# Designing a nanobody against a Pricia single-stranded DNA-binding protein

The target was the single-stranded DNA-binding protein from Pricia, possibly one domain of it.

Target sequence: MNAIKNRVQLIGNLGQDPEIVTLESGSKLARFSLATSDYYKNVKGEKVEDTQWHNIVAWGKTAEIVESYLTKGKQVAVEGKLIHRSYENTEGEKKYTTEIRCNELLMLGK

Starting nanobody, numbered sequentially along the chain: QVQLQESGGGLVQAGGSLRLSCAASGGSLIILYMAWFRQAPGKAREFAAGIFWDDGSTDYEDSVKGRFTISRDNAKNTMYLQMNSLKPEDTAVYYCAAVVLTPESDDDELRLYDYWGKGTQVTVSS

Here is the predicted structure of the unmutated complex.
Amino acid sequence: MNAIKNRVQLIGNLGQDPEIVTLESGSKLARFSLATSDYYKNVKGEKVEDTQWHNIVAWGKTAEIVESYLTKGKQVAVEGKLIHRSYENTEGEKKYTTEIRCNELLMLGK
Amino acid sequence: QVQLQESGGGLVQAGGSLRLSCAASGGSLIILYMAWFRQAPGKAREFAAGIFWDDGSTDYEDSVKGRFTISRDNAKNTMYLQMNSLKPEDTAVYYCAAVVLTPESDDDELRLYDYWGKGTQVTVSS
Repeated sequence: MNAIKNRVQLIGNLGQDPEIVTLESGSKLARFSLATSDYYKNVKGEKVEDTQWHNIVAWGKTAEIVESYLTKGKQVAVEGKLIHRSYENTEGEKKYTTEIRCNELLMLGK
Repeated sequence: QVQLQESGGGLVQAGGSLRLSCAASGGSLIILYMAWFRQAPGKAREFAAGIFWDDGSTDYEDSVKGRFTISRDNAKNTMYLQMNSLKPEDTAVYYCAAVVLTPESDDDELRLYDYWGKGTQVTVSS
């Protein structure tokens, strides 16, 4: 139950084909973006889409599944934890990113 | 450009100890995972120990468990390998490998890359 302290569950679609790194002896890491969309109506009654993007990092057997089966547009459910990191961009400005280390992945059709 | 610099290799008698270091530098980077691989004469390069940068969890090849300890210093972007109870069969070139995120040169989109050091020789005499 320690997982409840930092746990994320998302359902969405891949924005692009995953990036894959394979080290010798089969160590594998995959990264992909996941879009989650919500809809609401504006004051005119028009449907408006609000899309959020999430960075997913998978390791080991989960990364193998990502490499073998996931491509742009695929729908997946992801369970994992948030990892907040900082870096300097190409202009030397400090930036922050949030990565989700994927613990479980379930393909949802398509 | 990300560079990995190994240090700490050398000649040691069986039963001795060495501590290897690998510092990641150059450009903007987020380390996701670092590992030591080794290549004995006439053999393929093989995994020895690895460490996940986010939680510090580790993984070891069976032949080094209990003798080698991998660790990290997040502030210095440096990984260490403490090698104890060294045996002649541990003789190899030890390579540092890293899986990182770094921004592309022309935009700030983070991309996934692996980098390798040039290696450091460890020789264990009987």

All structures and effects on binding described here were computational predictions, and none was measured.

## The CDR loops along the target's strands

The first mutant changed the nanobody's phenylalanine 52 to asparagine, glutamate 104 to valine and aspartate 107 to threonine. Phe52, in CDR2, had rested against the target's Trp59 and Arg101, while in CDR3 Glu104 grazed Thr90 and Asp107 had no stable partner. Binding was predicted to weaken greatly, so the starting design remained the parent. The mutant could not be placed reliably on the target, leaving no contacts to explain the loss.

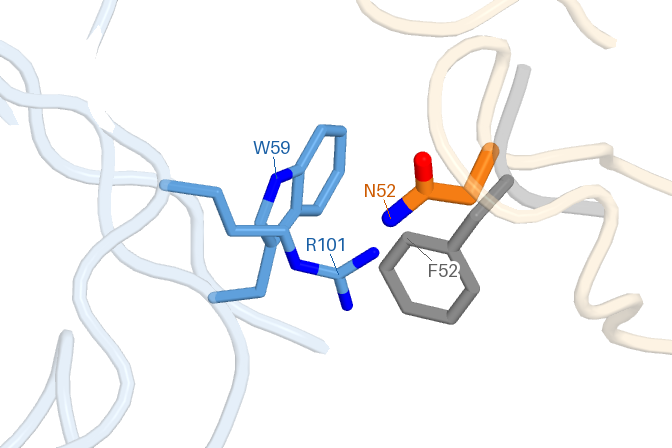
Phenylalanine 52 to asparagine beside Trp59 and Arg101, with the old side chain gray, the new one orange and target residues blue. These views use one predicted model apiece and draw its polar contacts as dashes; a bond that most other predictions lack is treated as absent in the text.

Next came tyrosine 33 to phenylalanine, aspartate 54 to tryptophan and leucine 110 to tyrosine. Tyr33 had touched the target's Leu23 and Trp59, and Asp54 had met Ile83 and formed a salt bridge with Arg101. Leu110 had lain against Tyr87 and Thr97, its backbone hydrogen-bonded to Arg31. The modelled interface deteriorated severely, and no dependable binding position emerged. Removing a charge partner or crowding the interface with larger rings might have been responsible.

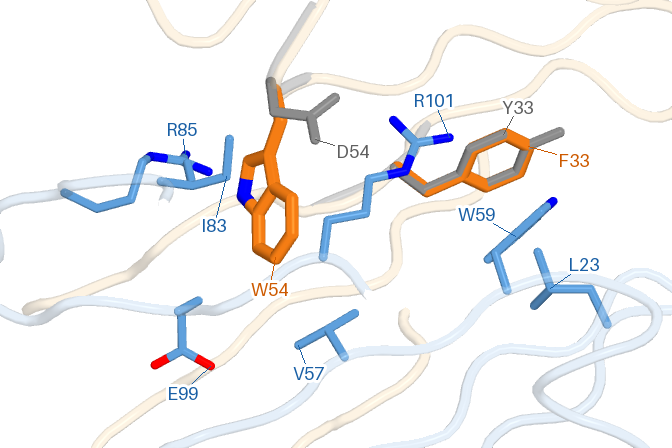
Aspartate 54 to tryptophan and tyrosine 33 to phenylalanine, overlaid on the parent's pose near the target's Leu23, Trp59, Ile83 and Arg101.

Another mutant combined leucine 32 to valine, aspartate 107 to alanine and aspartate 108 to asparagine. Leu32, in CDR1, had sat against the target's Leu29 and Val57; Asp108 had hydrogen-bonded to Asn89 and Thr90, and Asp107 had been free. The modelled interaction became much weaker. Val32 met Trp59 instead, and although Ala107 reached Tyr87 and Asn89, Asn108 lost the old hydrogen bonds. The backbone bond from the nanobody's Ile31 to the target's Arg85 also disappeared, suggesting that the loops had shifted.

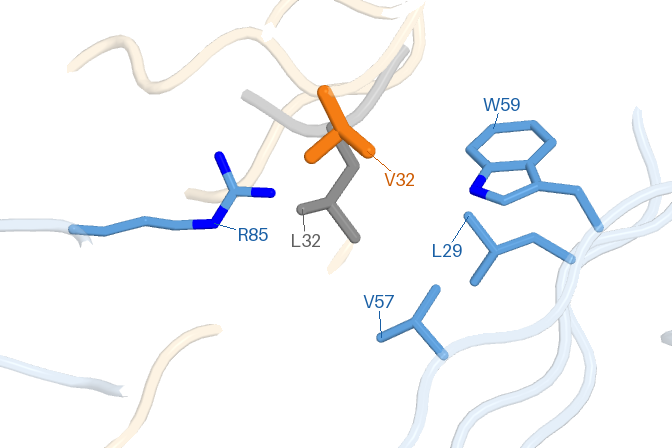
Leucine 32 to valine near the target's Leu29, Val57, Trp59 and Arg85.

Within CDR3, proline 103 to aspartate was tried with arginine 111 to tyrosine and tyrosine 113 to aspartate. Pro103 had leaned on the target's Thr90, while Arg111 and Tyr113 only brushed Glu19 and Val21, respectively. Predicted binding stayed about level, and the parent was kept. Asp103 found no lasting partner and the other two remained marginal, so the original side chains had probably contributed little.

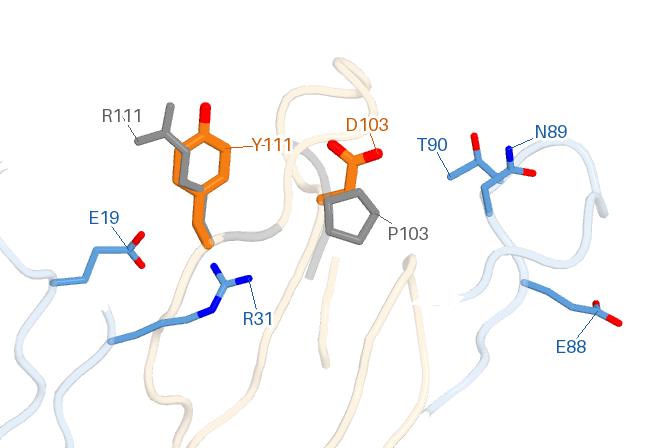
Proline 103 to aspartate and arginine 111 to tyrosine, with the target's Glu19, Arg31, Asn89 and Thr90.

The following edits were isoleucine 31 to proline, leucine 32 to phenylalanine and leucine 101 to phenylalanine. Ile31 had made its backbone bond to the target's Arg85, Leu32 had touched Leu29 and Val57, and Leu101 had lain against Arg31 and Glu99. Together they were predicted to impair binding heavily. Pro31 lost contact, Phe32 spread onto Trp59 and Arg101, and Phe101 moved to Arg85. Nanobody contacts with the target's Leu23 and Glu24 were also lost. Proline's constrained backbone or the bulkier rings may have pushed the binder out of register.

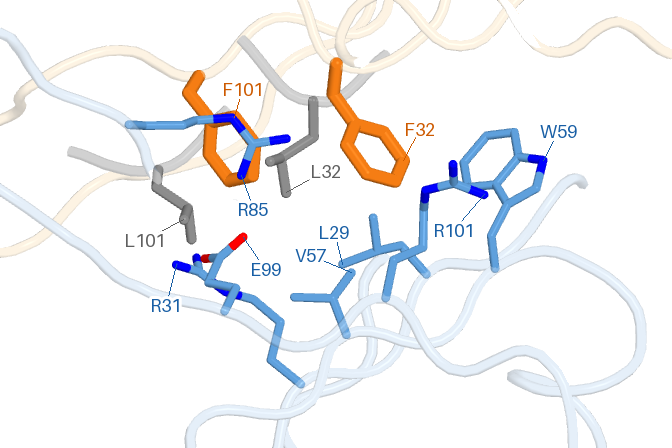
Leucine 32 and leucine 101, each changed to phenylalanine, among the target's Leu29, Arg31, Val57, Trp59, Arg85 and Glu99.

## The target's Val21 and Leu23 patch

Tyrosine 33 to phenylalanine was then tested alone, at the CDR1 position touching the target's Leu23 and Trp59. The modelled interface was essentially unchanged, and the edit was not retained. Phe33 kept both contacts, implying that the ring mattered more than the hydroxyl. This edit alone therefore did not account for the second mutant's decline.

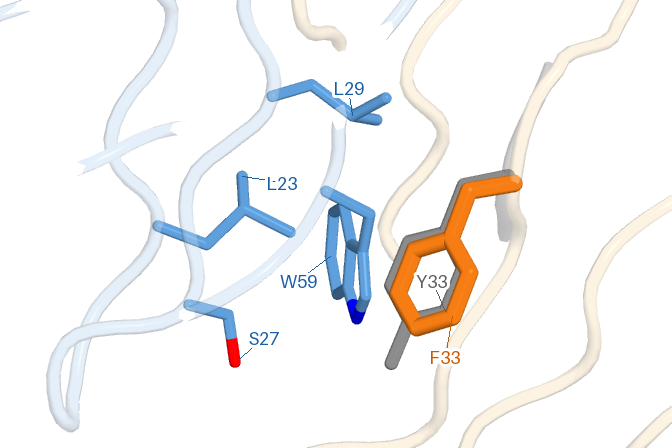
Tyrosine 33 to phenylalanine beside the target's Leu23, Ser27, Leu29 and Trp59.

Aspartate 114 to alanine altered a CDR3 residue that had pressed against the target's Val21 and Leu23. This was predicted to strengthen binding, and the mutant became the parent. Ala114 only skimmed the same residues. A carboxylate gives up favorable interactions with water when held against hydrophobic side chains, so removing that penalty probably outweighed the reduced contact.

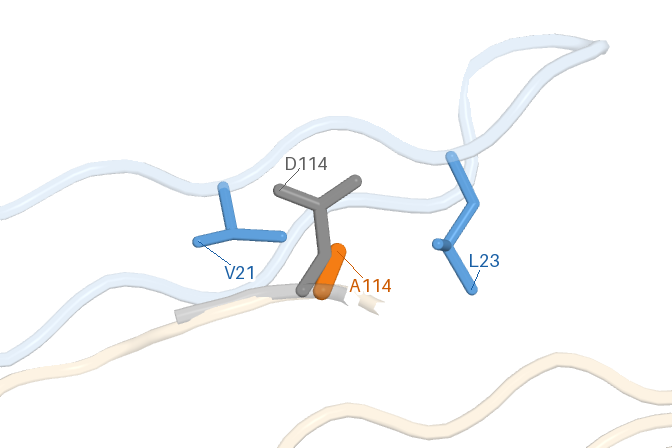
Aspartate 114 to alanine next to the target's Val21 and Leu23.

## The target's Arg101 and the edges of the site

On this parent, aspartate 54 to glutamine replaced the CDR2 residue that touched the target's Ile83 and paired with Arg101. The modelled interaction got weaker, and the edit was dropped. Gln54 lay against Ile83 and Arg85 but, being neutral, could not form the salt bridge. This basic part of the target apparently preferred a negative charge, which the earlier tryptophan had also lacked.

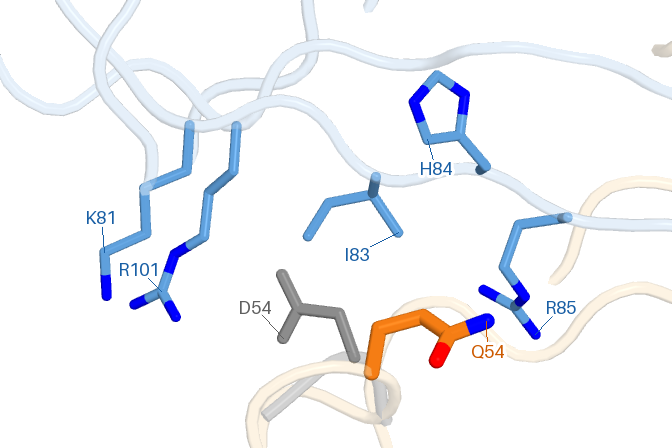
Aspartate 54 to glutamine among the target's Lys81, Ile83, Arg85 and Arg101.

Phenylalanine 52 to asparagine was next combined with proline 103 to glutamine and tyrosine 113 to arginine. In the parent, Phe52 touched the target's Trp59 and Arg101, Pro103 rested on Tyr87, and Tyr113 grazed Val21. The modelled interface improved, and all three edits passed into a new parent.

Asn52 stayed against Trp59 and hydrogen-bonded to the target's Arg101. Gln103 met Asn89 and hydrogen-bonded to Thr90, including its backbone, while Arg113 formed a salt bridge with Glu19. Elsewhere, the nanobody's Asp54 gained a salt bridge to Arg85 and its Tyr33 a hydrogen bond to Ser27, though its Asp55 lost Lys81. Better polar pairing plausibly explained the gain, but no edit could be credited individually. Asn52, also present in the first mutant, was evidently acceptable in this setting.

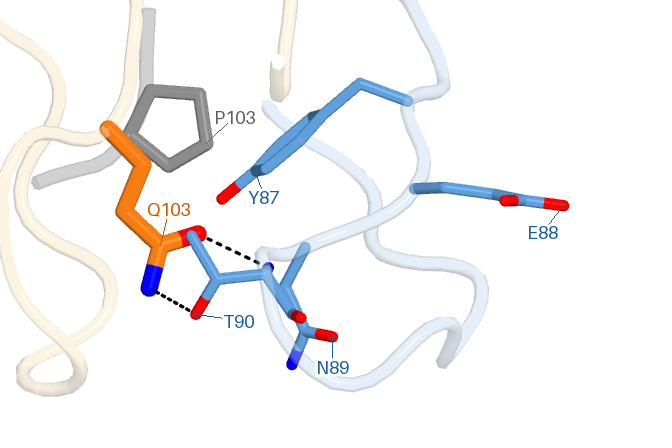
Proline 103 to glutamine beside the target's Tyr87, Glu88, Asn89 and Thr90.

## The CDR3 loop and neighboring positions

Three CDR3 edits followed: threonine 102 to valine, glutamate 104 to valine and serine 105 to glycine. Only Ser105 had reached the target, lightly, at Thr90. Predicted binding hardly moved, so the parent stayed. Neither valine found a partner and Gly105 remained peripheral, as expected if these side chains mostly faced solvent.

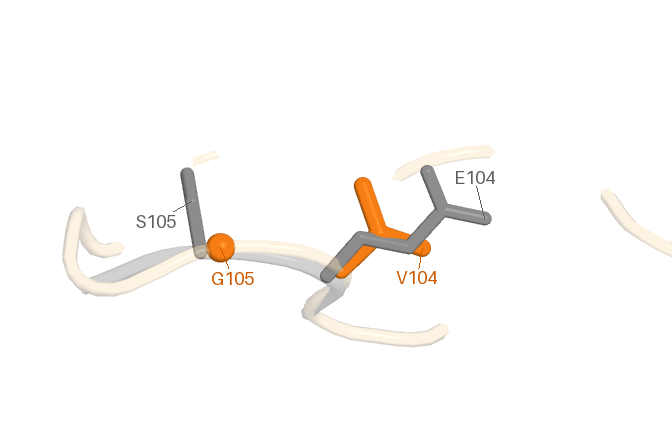
Serine 105 to glycine and glutamate 104 to valine, with no target residue close enough to draw.

Valine 99 to methionine lengthened a CDR3 side chain nestled against the target's Val21, Leu23 and Leu29. The modelled interaction was about as strong as before, and the edit was set aside. Met99 kept those contacts and added Ser27, while the nanobody's Asn52 lost its hydrogen bond to Arg101. The patch seemed to accept either hydrophobic residue without rewarding extra length.

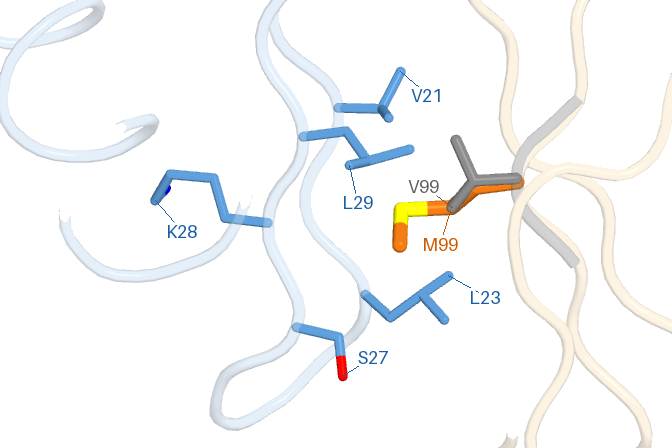
Valine 99 to methionine against the target's Val21, Leu23, Ser27 and Leu29.

The nanobody's leucine 29 to phenylalanine was grouped with aspartate 107 to serine and glutamate 109 to arginine. Its Leu29 had just reached the target's Tyr87, and neither acidic residue had a steady contact. No appreciable change in binding was predicted. Phe29 still only skimmed Tyr87, Ser107 stayed free and Arg109 brushed Gln16, so all three probably lay too far out to matter.

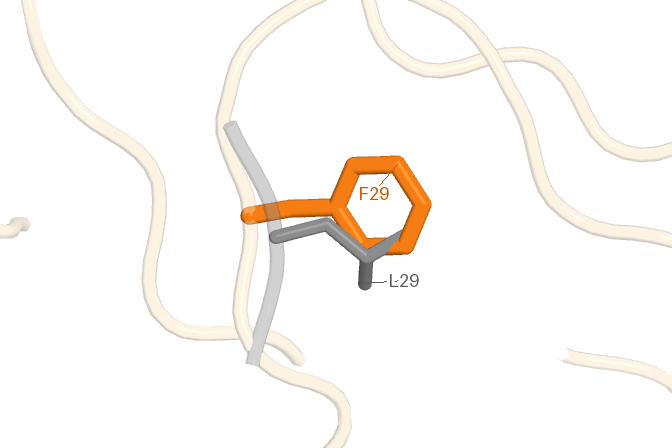
The nanobody's leucine 29 to phenylalanine, with no target residue near enough to show.

Another mutant carried asparagine 52 to methionine, serine 57 to alanine and glutamate 104 to valine. Asn52 had touched the target's Trp59 and hydrogen-bonded to Arg101; the other two had no stable partners. The modelled interface held roughly steady. Met52 kept the Trp59 contact without the hydrogen bond, and Ala57 and Val104 stayed unengaged. The nanobody's Asp54 lost its salt bridge to Arg85 as its Asp55 regained one to Lys81, perhaps an even exchange.

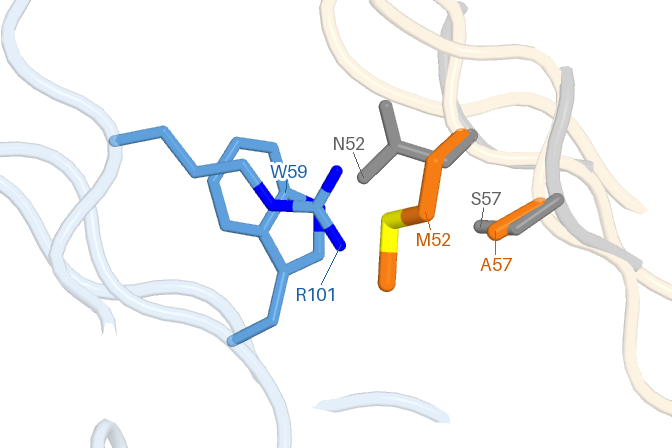
Asparagine 52 to methionine and serine 57 to alanine near the target's Trp59 and Arg101.

Glutamate 109 to arginine was also tried alone, reversing a CDR3 charge that had no consistent target partner. Predicted binding remained much the same, and the parent was unchanged. Arg109 hydrogen-bonded to the target's Gln16, but an exposed bond competes with water and may have added little.

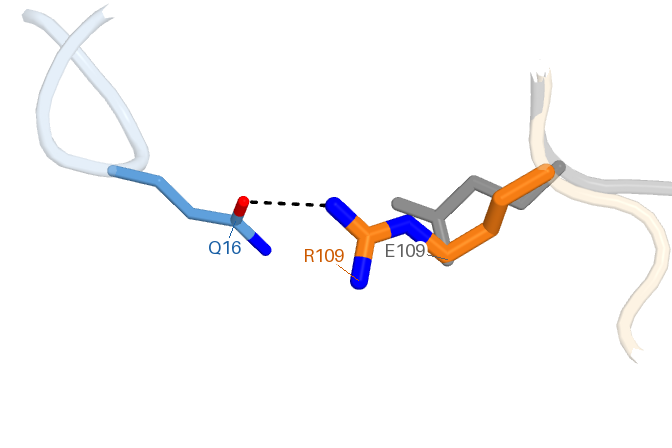
Glutamate 109 to arginine beside the target's Gln16.

## Contacts around the target's Glu19, Arg85 and Thr90

Isoleucine 30 to lysine, isoleucine 31 to phenylalanine and leucine 112 to valine came next. Ile30 had rested on the target's Arg85 and Tyr87, and Ile31's backbone had bonded to Arg85. Leu112 had fitted among Glu19, Val21, Leu29, Ala30 and Arg31, with a backbone hydrogen bond to Glu19. A large weakening of binding was predicted, and the mutant had no trustworthy placement. A positive charge near Arg85, a bulky ring or a shorter side chain at 112 could each have contributed.

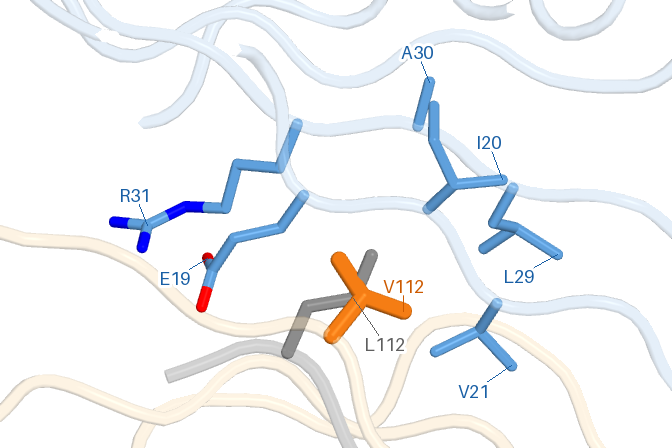
Leucine 112 to valine, overlaid on the parent's pose among the target's Glu19, Val21, Leu29, Ala30 and Arg31.

A further mutant paired asparagine 52 to phenylalanine with leucine 29 to phenylalanine and aspartate 106 to glycine. Asn52 had engaged the target's Trp59 and Arg101, while the nanobody's Leu29 and Asp106 grazed Tyr87 and Thr90, respectively. The modelled interaction was comparable to the parent's. Phe52 lay against Trp59 and Arg101 again, Phe29 stayed marginal and Gly106 lost contact. This suggested that the earlier gain owed more to Gln103, Arg113 or both than to Asn52.

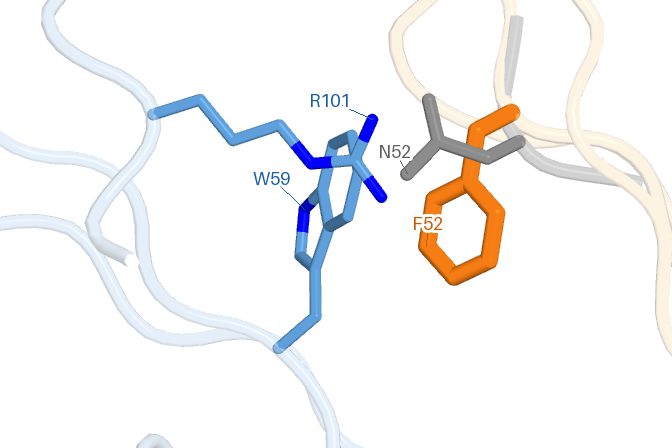
Asparagine 52 to phenylalanine beside the target's Trp59 and Arg101.

By itself, aspartate 106 to glycine removed a side chain that had only skimmed the target's Thr90. It left predicted binding about where it was and was not adopted. Gly106 had no steady contact, and the nanobody's Asn52 again lost its bond to Arg101, so both interactions appeared dispensable.

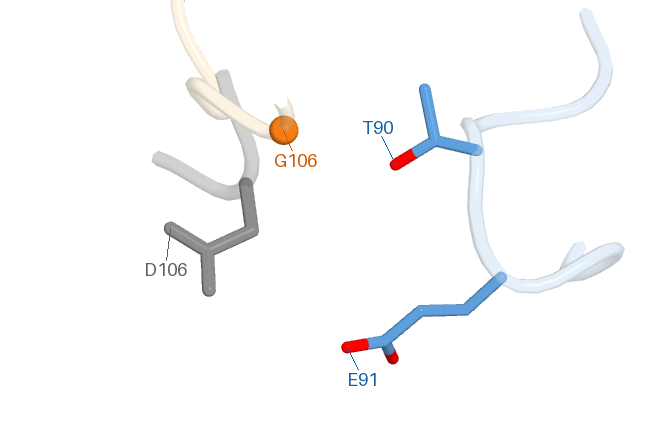
Aspartate 106 to glycine near the target's Thr90 and Glu91.

Serine 28 to tyrosine was tested with aspartate 55 to methionine and aspartate 108 to asparagine. Ser28 had hydrogen-bonded to the backbone of the target's Glu88 and touched Asn89. Asp55 had formed a salt bridge with Arg101, and Asp108 now only brushed Tyr87, Asn89 and Lys95. The modelled interface deteriorated sharply. Tyr28 and Met55 still touched Asn89 and Arg101 but without the polar bonds, and Asn108 disengaged. Those lost bonds were plausible causes, although Asn108 had also appeared in an earlier mutant with much weaker predicted binding.

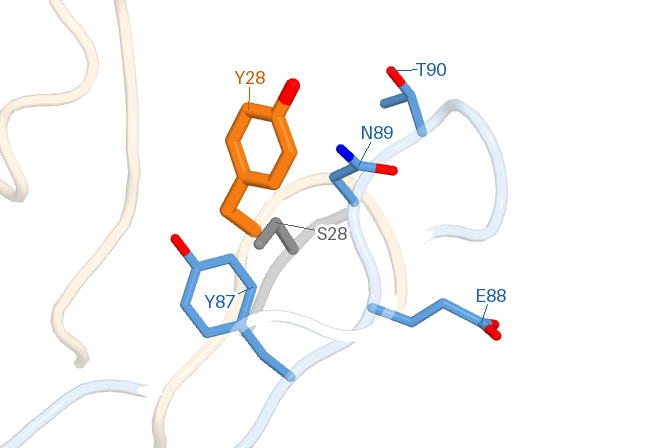
Serine 28 to tyrosine beside the target's Tyr87, Glu88, Asn89 and Thr90.

Serine 105 to glycine, made alone, trimmed a CDR3 residue in slight contact with the target's Thr90. The predicted effect on binding was negligible, and the parent stood. Gly105 made no lasting contact and the nanobody's Gln103 slipped away from Asn89, suggesting that neither contact carried much weight.

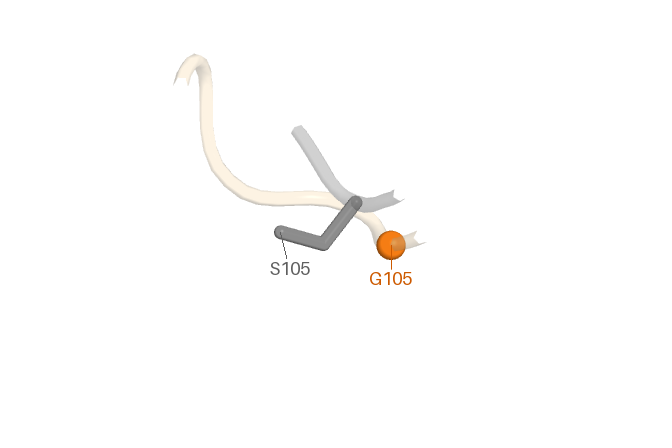
Serine 105 to glycine, with no target residue close enough to appear.

## The complex as a whole

The best design carried phenylalanine 52 to asparagine, proline 103 to glutamine, tyrosine 113 to arginine and aspartate 114 to alanine. It was predicted to bind better than the starting nanobody, with a confidently modelled interface.

Its sequence: QVQLQESGGGLVQAGGSLRLSCAASGGSLIILYMAWFRQAPGKAREFAAGINWDDGSTDYEDSVKGRFTISRDNAKNTMYLQMNSLKPEDTAVYYCAAVVLTQESDDDELRLRAYWGKGTQVTVSS

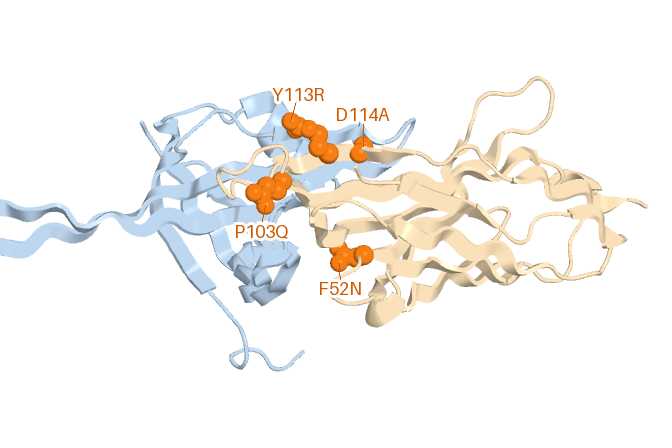
The whole final complex, with the target pale blue, the nanobody pale orange and side chains that differ from the start as orange spheres.

The predictions favored nonpolar side chains over the target's Val21, Leu23 and Leu29: an aromatic ring at nanobody position 33, valine or methionine at 99, and alanine rather than aspartate at 114. Against the target's Arg85 and Arg101, they favored the acidic Asp54 and, less certainly, Asp55. The nanobody's Gln103 and Arg113, supported only as part of a combined change, offered polar partners for Thr90 and Glu19.

Position 52 accepted phenylalanine, asparagine or methionine against the target's Trp59. Nanobody positions 29, 57, 102, 104 to 106 and 109 tolerated the substitutions tried without predicted benefit.

The predictions also favored preserving the nanobody's Ser28, Ile30, Ile31, Leu32, Leu101, Asp108, Leu110 and Leu112, which supplied close hydrophobic fits or hydrogen bonds along the target's strands and adjoining loop. Every mutant that altered them had much weaker predicted binding, though always with several edits at once. The changes to avoid were placing an acid against the hydrophobic patch, removing the acids facing the target's Arg101, and reshaping several closely fitted residues together.